# Nanobody substitutions against a DUF1428 domain-containing protein

The target is a DUF1428 domain-containing protein from Bacillaceae.

Target sequence: MYTTIYIYRVKRENVESFLDINEKASEIYLANGALEDNTYLADDISGDHGCSGLVDLIDIKDNEVVLFGQTVFRNKSHCEAVMKLVNDDEEINKLFNDMTEIIDLSKVVTASFIKAVN

Starting nanobody, numbered sequentially rather than by an antibody scheme: EVQLVESGGGLVQPGGSLRLSCAASGFTISKYVMGWFRQAPGQEREFVAAINSSGSRTDYSDSAEGRFTISRDNAKNTVYLQMNSLKPEDTGVYFCARLGPPKFSPRPVVWGQGTQVTVSS

The two are predicted to dock like this:
């Protein structure tokens, strides 16, 4: 299993538009072979019991909502194959352009992980 | 064949300016988010700027904000990076890229070959 995660900071007035665009993008990733595509609203990111919270690591404005996104693939090679198909999809590129109007692309946090298994 | 070819790099003094160009062939840039990245020696490539298909939205790294301007001319199939108030830390190879939308992070999917920018006295 290979996963890519995303952390978004979205102005409150844009959250509905973000979720609508993101849901449509999710359908395209799944149709092109992604195993899962999940999006979560932040619940508790302030940290407890001596742990740092996400609020301690990234700059979050008072008028922003934090969302977590995750796309799951079989492995890195599968991820690359899906991304290749998705990148040429006309609708996904339209959705990407629409999203640029409501989020700052330079502030999206992303990382990729390989399942730690035995 | 899809290609991106950068030009306009060179040697400049601190405080100077350069304008980079990126000519695309094999596809039309009019439908894509385009961007610039840079790589200093011994460092990973870092995001510099992105521009959406119409040019209505631009995004910059913290280091580029206020000094660099990304623009596009869809009729000429070309993207530009105007770099002002250049500093020695801006030294590196600058790459143009067509960005793909893996959940709305700027991920390069087509790269240019790069153009060298050197800022030194």
């Amino acid at each position: 299993m290979y996963t890519t995660i995303y952390i978004y900071r979205v102005k409150r007035e844009n959250v509905e538009s973000f979720l609508d665009i993101n849901e449509k993008a999710s359908e395209i990733y799944l149709a092109n072979g992604a195993l899962e595509d999940n999006t979560y609203l932040a619940d508790d990111i302030s940290g407890d019991h001596g742990c740092s919270g996400l609020v301690d690591l990234i700059d979050i404005k008072d008028n922003e909502v934090v969302l977590f996104g995750q796309t799951v693939f079989r492995n890195k090679s599968h991820c690359e194959a899906v991304m290749k198909l998705v990148n040429d999809d006309e609708e996904i590129n339209k959705l990407f352009n629409d999203m640029t109007e409501i989020i700052d692309l330079s502030k999206v946090v992303t990382a990729s992980f390989i399942k730690a298994v035995n | 064949e899809v290609q991106l070819v950068e030009s306009g790099g060179g040697l400049v003094q601190p405080g100077g300016s350069l304008r980079l160009s990126c000519a695309a062939s094999g596809f039309t840039i009019s439908k894509y988010v385009m961007g610039w990245f840079r790589q200093a020696p011994g460092q990973e490539r870092e995001f510099v700027a992105a521009i959406n298909s119409s040019g209505s939205r631009t995004d910059y790294s913290d280091s580029a904000e206020g000094r660099f301007t990304i623009s596009r001319d869809n009729a000429k199939n070309t993207v530009y990076l105007q770099m002002n108030s250049l500093k020695p830390e801006d030294t590196g190879v600058y790459f143009c890229a067509r960005l793909g939308p893996p959940k709305f992070s700027p991920r390069p999917v087509v790269w240019g070959q790069g153009t060298q920018v050197t800022v030194s006295s």

Every structure here is predicted, and every binding outcome is inferred from those models rather than measured.

## CDR3 and its neighbouring loops

The first variant, Y32S/K103D, underperforms in silico against the starting design, which serves as the reference until a variant surpasses it. In the reference, the binder's CDR1 residue Y32 rests on target N93, while K103 in CDR3 forms a salt bridge with target D37, hydrogen-bonds to N22 and lies against Y6 and Y29. The variant cannot be placed reliably on the target. An aspartate facing target D37 would plausibly be repelled, though removing the Y32 ring may also matter.

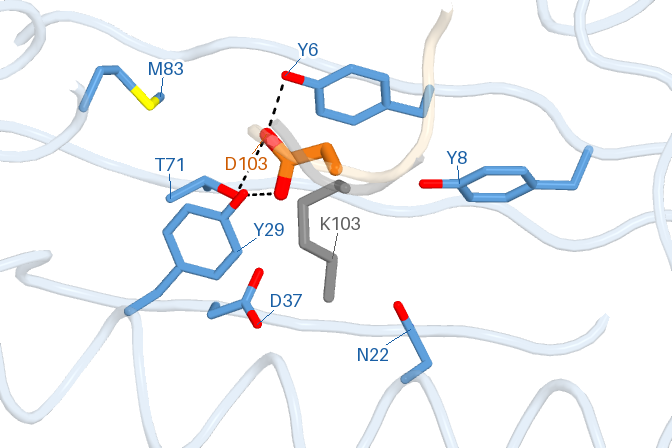
K103D near target Y6, N22, Y29 and D37, with the old side chain in gray, the new one in orange and target residues in blue. Only one of the repeated predictions is pictured each time, with dashes for its possible hydrogen bonds; the description keeps to bonds found in a majority of the models.

G100R/P102F is predicted to bind more weakly than the reference. Within CDR3, G100 only grazes target N87 and F96, and P102 sits against target M83 with its backbone hydrogen-bonded to Y6. No dependable binding geometry emerges for the variant. The large new side chains may crowd or reshape the loop, but their effects cannot be separated.

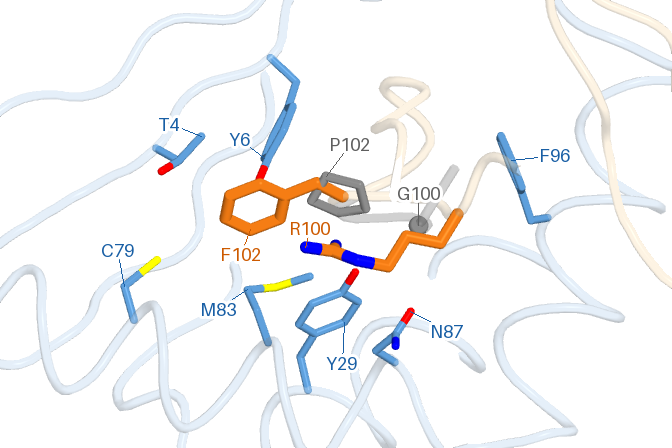
G100R and P102F with target Y6, M83, N87 and F96.

With D59G/F104I, predicted affinity is lower. The reference's D59, in CDR2, touches target L105 and lies near the like charge of target D104. Its F104, in CDR3, nestles among target I21, N22, A25, L95, F96 and M99, a mostly hydrophobic pocket between helices. Isoleucine may fill this space less well than a phenyl ring, although the variant's placement is uncertain and the glycine could contribute.

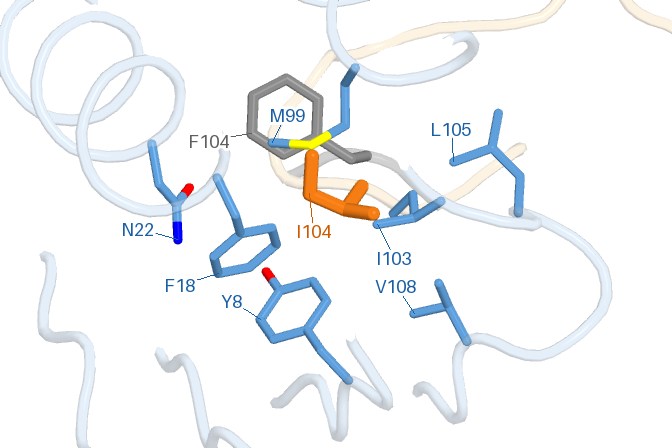
F104I with target Y8, F18, N22 and M99.

## CDR2 and the flanks of CDR3

D59W outperforms the reference by a wide margin in silico and takes its place. Where aspartate brought a negative charge close to target D104, tryptophan hydrogen-bonds to that residue and lies across target T100 and L105. Relief of repulsion and added nonpolar contact probably both help. Binder R57 loses its packing against target T100, and F104 against target L95, apparently at little cost.

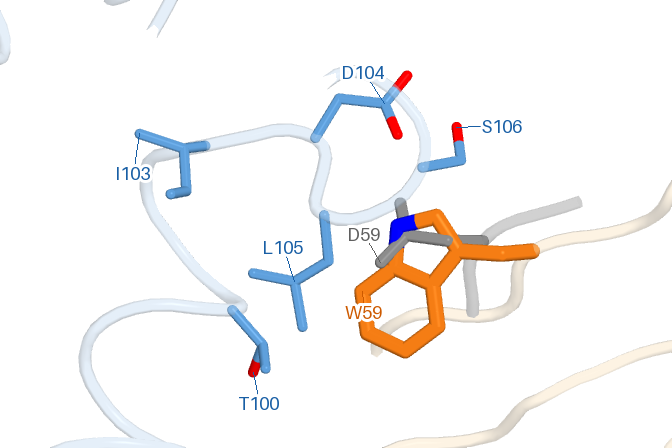
D59W beside target T100, D104 and L105.

Adding Y32M/P101R makes the modelled interaction much weaker. In the reference, Y32 contacts target N93, and the CDR3 residue P101 leans on target I92 and F96 while its backbone bonds to Y29. The variant has no trustworthy pose. A long, charged arginine may suit that nonpolar patch poorly, but it is not tested apart from the CDR1 substitution.

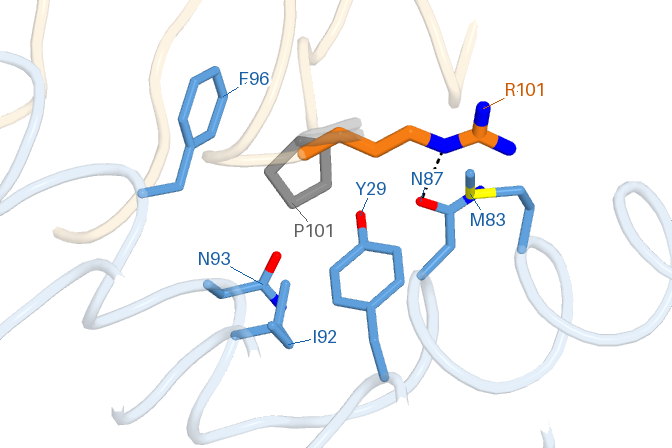
P101R among target Y29, N87, I92 and F96.

S56Y is inferior by the score. The CDR2 serine hydrogen-bonds to target E101, whereas tyrosine only brushes it. Both side chains carry a hydroxyl, but tyrosine holds it much farther from the backbone, presumably too far out to make the same bond.

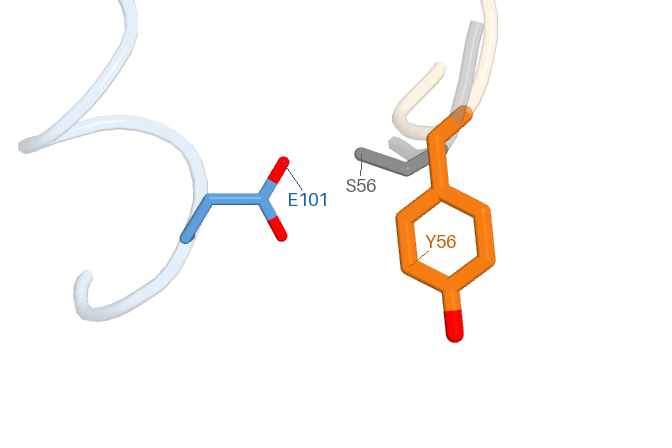
S56Y next to target E101.

Predicted affinity also falls with S53E. In CDR2, S53 hydrogen-bonds to target N97 through both backbone and side chain. Glutamate keeps the backbone bond, but its side chain merely rests against that asparagine. The lost bond seems to outweigh a regained contact between binder F104 and target L95.

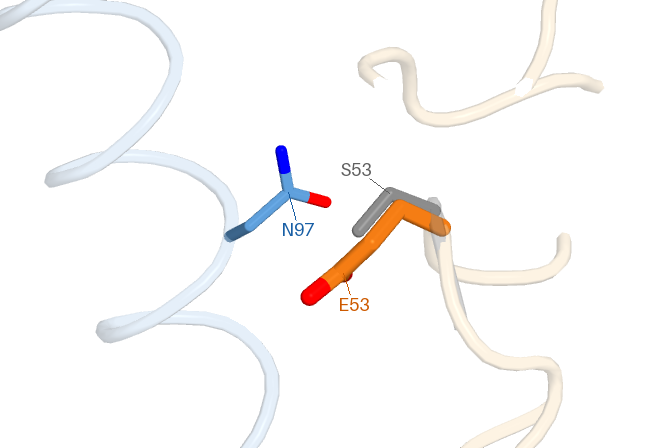
S53E next to target N97.

Y32W/R107P underperforms badly in silico. The reference's Y32 lies on target N93, and R107 in CDR3 hardly reaches target T110. These modest contacts do not explain so large a drop, and the variant gives no reliable complex to inspect. Proline could distort CDR3, or tryptophan could be too bulky in CDR1.

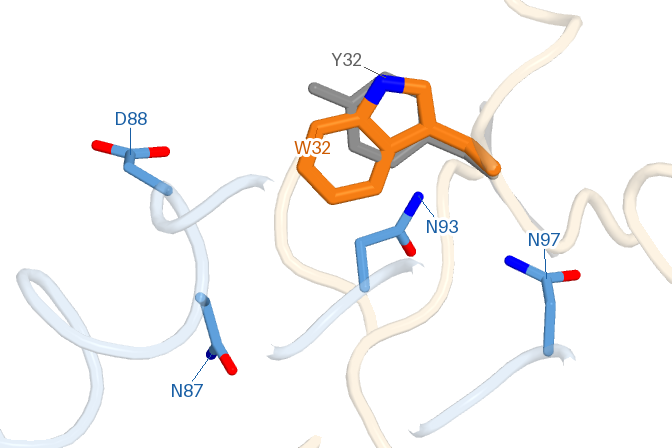
Y32W with target N87, D88, N93 and N97.

## The hydrophobic pocket and the patch at target L105

R98H/F104K is predicted to bind far more weakly. At the base of CDR3, R98 forms a salt bridge with target D88, which a shorter, mostly neutral histidine is unlikely to keep. F104K puts a charge on the residue that occupies the target's pocket around I21, A25, F96 and M99. Either change could explain why the variant finds no convincing position.

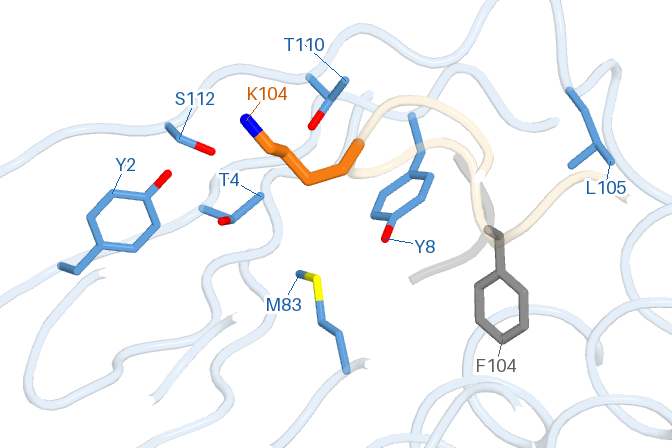
F104K, with the variant laid onto the earlier design's pose, near target T4, Y8, M83 and T110.

For S53A/W59D, the modelled interaction gets weaker. Alanine retains the backbone bond to target N97 but has no hydroxyl for the side-chain bond. The restored aspartate again sits by the like charge of target D104 and gives up tryptophan's packing on T100 and L105. Binder R57 also loses a bond to the backbone of target E101. Both substitutions plausibly contribute.

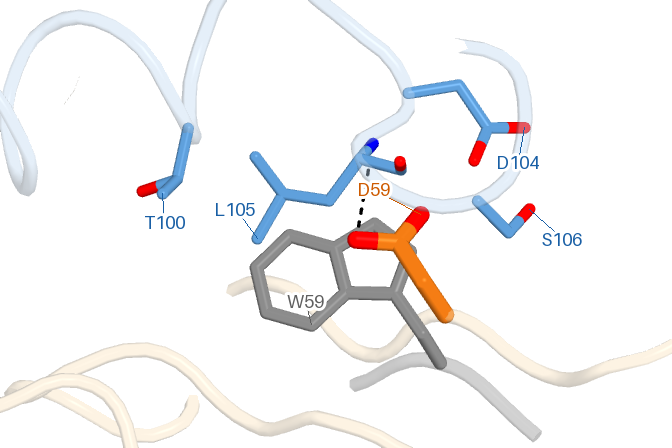
W59D beside target T100, D104 and L105.

W59V/F104N is far inferior to the reference by the score. It removes both the indole that covers target T100 and L105 and the phenyl ring that sits in the hydrophobic pocket. The resulting model is too uncertain to assign contacts, but a small valine and a polar asparagine would be expected to bury much less nonpolar surface.

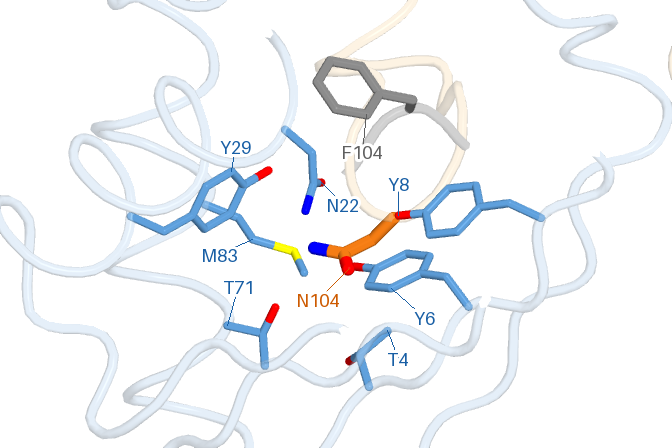
F104N, with the variant laid onto the earlier design's pose, near target Y6, Y8, N22 and Y29.

With N52S/W59D, predicted affinity is much lower. The reference's N52, in CDR2, hydrogen-bonds to target T100 and E101, and serine may be too short to span them. Aspartate at binder position 59 would also renew the repulsion from target D104. No reliable pose is found, perhaps because neighbouring parts of the CDR2 contact weaken together.

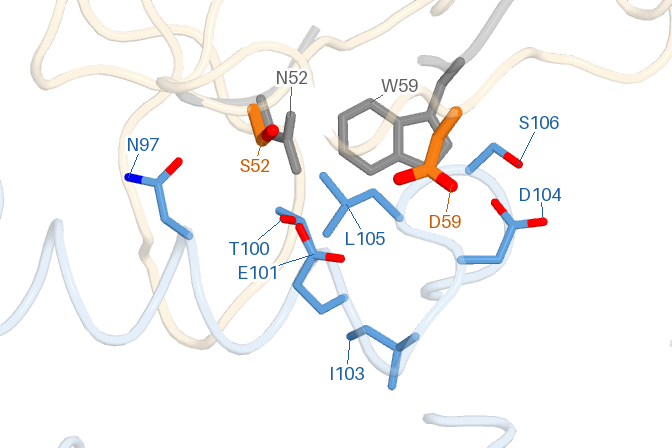
N52S and W59D with target T100, E101, D104 and L105.

## CDR3 against the target's tyrosines

P102Q/K103R is predicted to bind more tightly and becomes the reference. Q102 stays against target M83 but loses proline's backbone bond to Y6. R103 preserves the salt bridge with target D37 and the packing on Y6 and Y29, and now bonds to the backbone of N22 as well as its side chain. Elsewhere, binder R57 gains contact with target E101 and F104 with target Y8, while S105 leaves target T110. Arginine keeps the positive charge and offers more hydrogen-bond donors, a plausible advantage, though neither substitution is isolated.

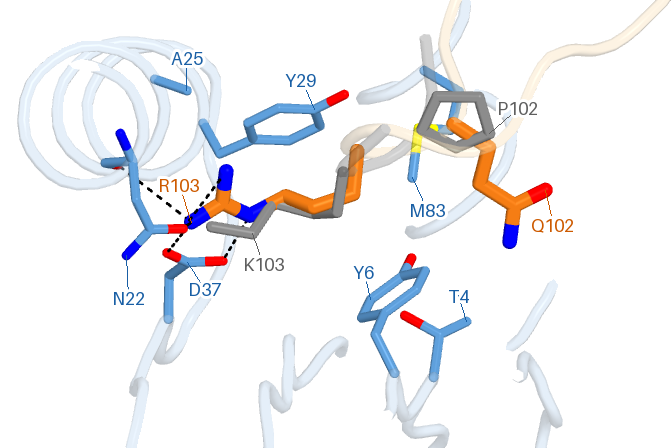
P102Q and K103R among target Y6, N22, Y29, D37 and M83.

S53T/P101Q makes the modelled interaction much stronger, and both substitutions are carried into the reference. T53 keeps serine's hydrogen bonds to target N97 and adds packing, consistent with its extra methyl group. Q101 gives up proline's contact with target I92 but stays on F96, bonding to Y29 through its side chain and to N87 through its backbone. Binder Q102 and R103 gain bonds to target Y6 and Y8, respectively, while K31 loses its links to target E90 and N97, and R103 its bond to the N22 backbone. A better-connected CDR3 may explain the gain, but the credit belongs to the pair.

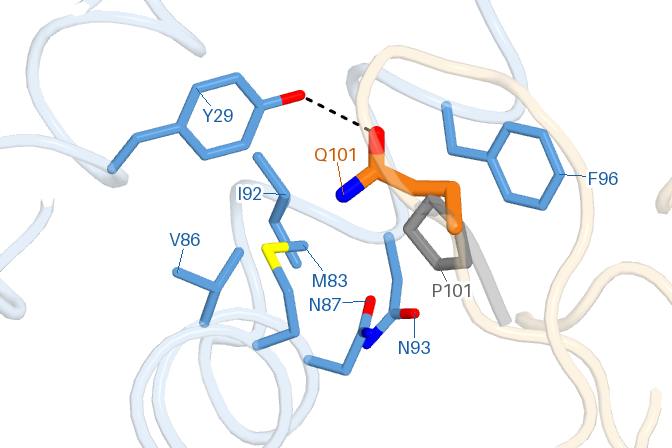
P101Q among target Y29, N87, I92 and F96.

N52T/Q101M strongly underperforms this reference in silico. T52 still touches target T100 but no longer hydrogen-bonds to it or to E101. M101 retains the contacts with target N87 and F96 yet lacks the amide that bonded to Y29. Binder Y32 also leaves target N93, and backbone bonds at target N97 and E101 disappear. Packing alone apparently cannot replace the polar contacts of this pair.

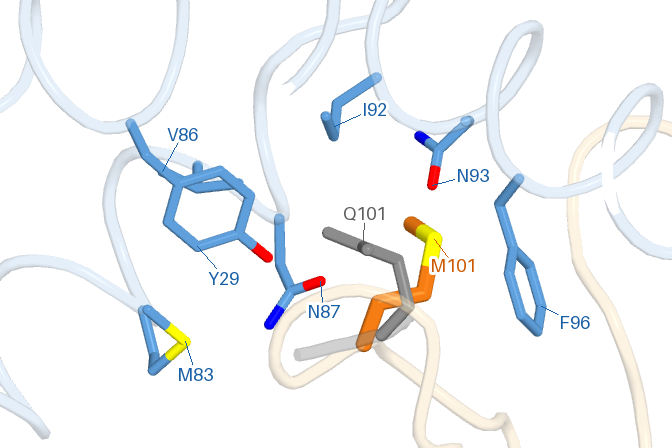
Q101M among target Y29, N87 and F96.

## Along the target helix bearing F96

V33M lowers predicted affinity. The CDR1 valine touches target F96, while methionine reaches T100 and L105 as well, and binder K31 recovers its salt bridge with target E90. The contacts therefore do not explain the result. One possibility is that confining a long, flexible side chain costs more than its extra packing returns.

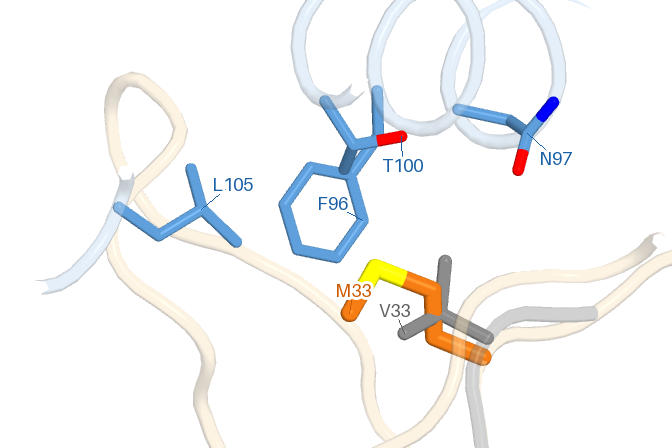
V33M with target F96, T100 and L105.

By the score, N52H/G100I is greatly inferior. H52 engages target N97 in place of T100 and E101, and binder T53 loses its hydrogen bonds to that same N97. I100 presses on target N87, which glycine only skimmed, and Y32 loses target N93. New contacts from binder F47 to target S106 and from Q102 to target Y6 do not compensate. The added bulk may displace neighbouring residues.

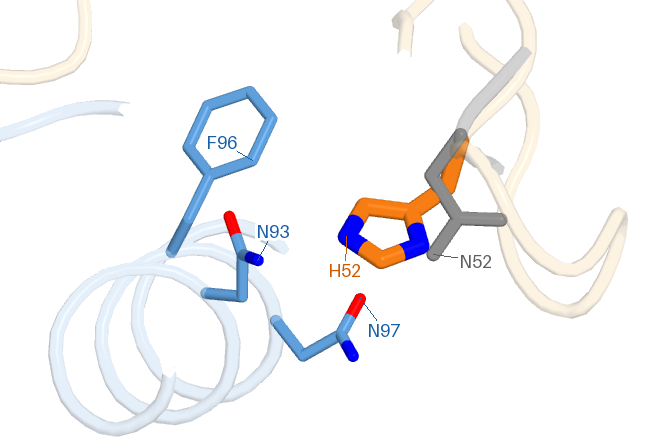
N52H, with the old binder laid onto the new pose, near target N93, F96 and N97.

S56D/F104Y is predicted to bind more weakly. D56 trades a hydrogen bond with target E101 for a close approach of like charges. Y104 bonds to target N22 and contacts Y8 and M99 but loses I21, A25 and F96, suggesting that its hydroxyl shifts the ring within the pocket. Binder R103 also loses target N38 and G69, and P106 loses target L105. Either substitution could be responsible.

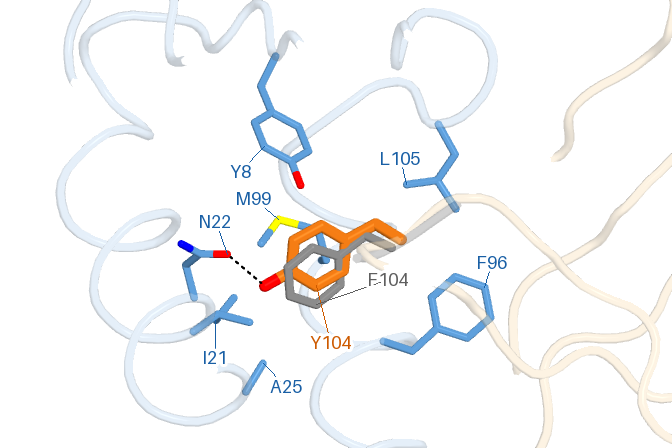
F104Y among target Y8, I21, N22, A25, F96 and M99.

With G100K alone, the modelled interaction gets much weaker. Lysine settles against target N87, and binder W59 and F104 gain some packing. However, Y32 loses target N93, T53 its backbone bond to target N97, and R103 its side-chain bond to target Y8. Arginine and isoleucine at this position also appear in underperforming variants, so glycine's small size or backbone freedom probably helps the loops seat together.

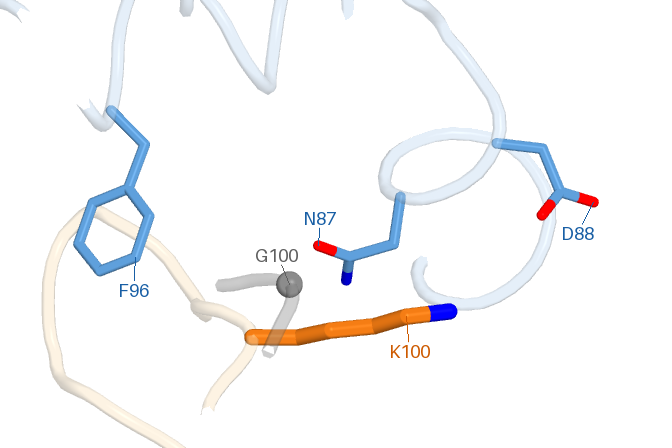
G100K beside target N87, D88 and F96.

## The interface as a whole

The best design carries S53T/D59W/P101Q/P102Q/K103R. It far outperforms the starting nanobody in silico, and its interface is predicted with confidence.

Final sequence: EVQLVESGGGLVQPGGSLRLSCAASGFTISKYVMGWFRQAPGQEREFVAAINTSGSRTWYSDSAEGRFTISRDNAKNTVYLQMNSLKPEDTGVYFCARLGQQRFSPRPVVWGQGTQVTVSS

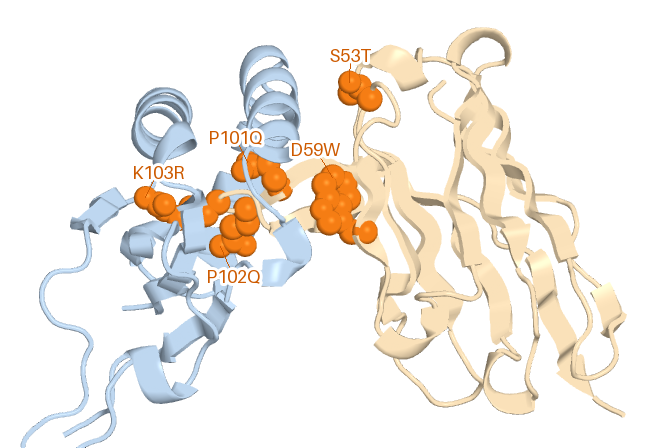
The final complex, with the target in pale blue, the binder in pale orange and side chains that differ from the start as orange spheres.

The predictions favor a CDR3 that combines a positive charge with a nonpolar ring. Binder R103 pairs with target D37 and hydrogen-bonds to surrounding residues, including Y8, N22, T39 and T71, while F104 fills the pocket lined by target I21, A25, F96 and M99. Glutamines at binder positions 101 and 102 bond to target Y29 and Y6. All of these preferences rest on paired substitutions.

In CDR2, the clearest predicted gain comes from tryptophan at 59, covering target T100 and L105. The rest of that loop is best served by short polar side chains at the helix: asparagine at 52 for target T100 and E101, threonine at 53 for N97, and serine at 56 for E101. The models also prefer to keep glycine at binder position 100 and a compact valine at 33.

The predictions argue against acidic side chains facing target D37, E101 or D104, against smaller or more polar replacements for binder F104, and against bulk at binder position 100. They favor side chains that fit while preserving their neighbours' hydrogen bonds, since extra packing alone can accompany weaker predicted binding.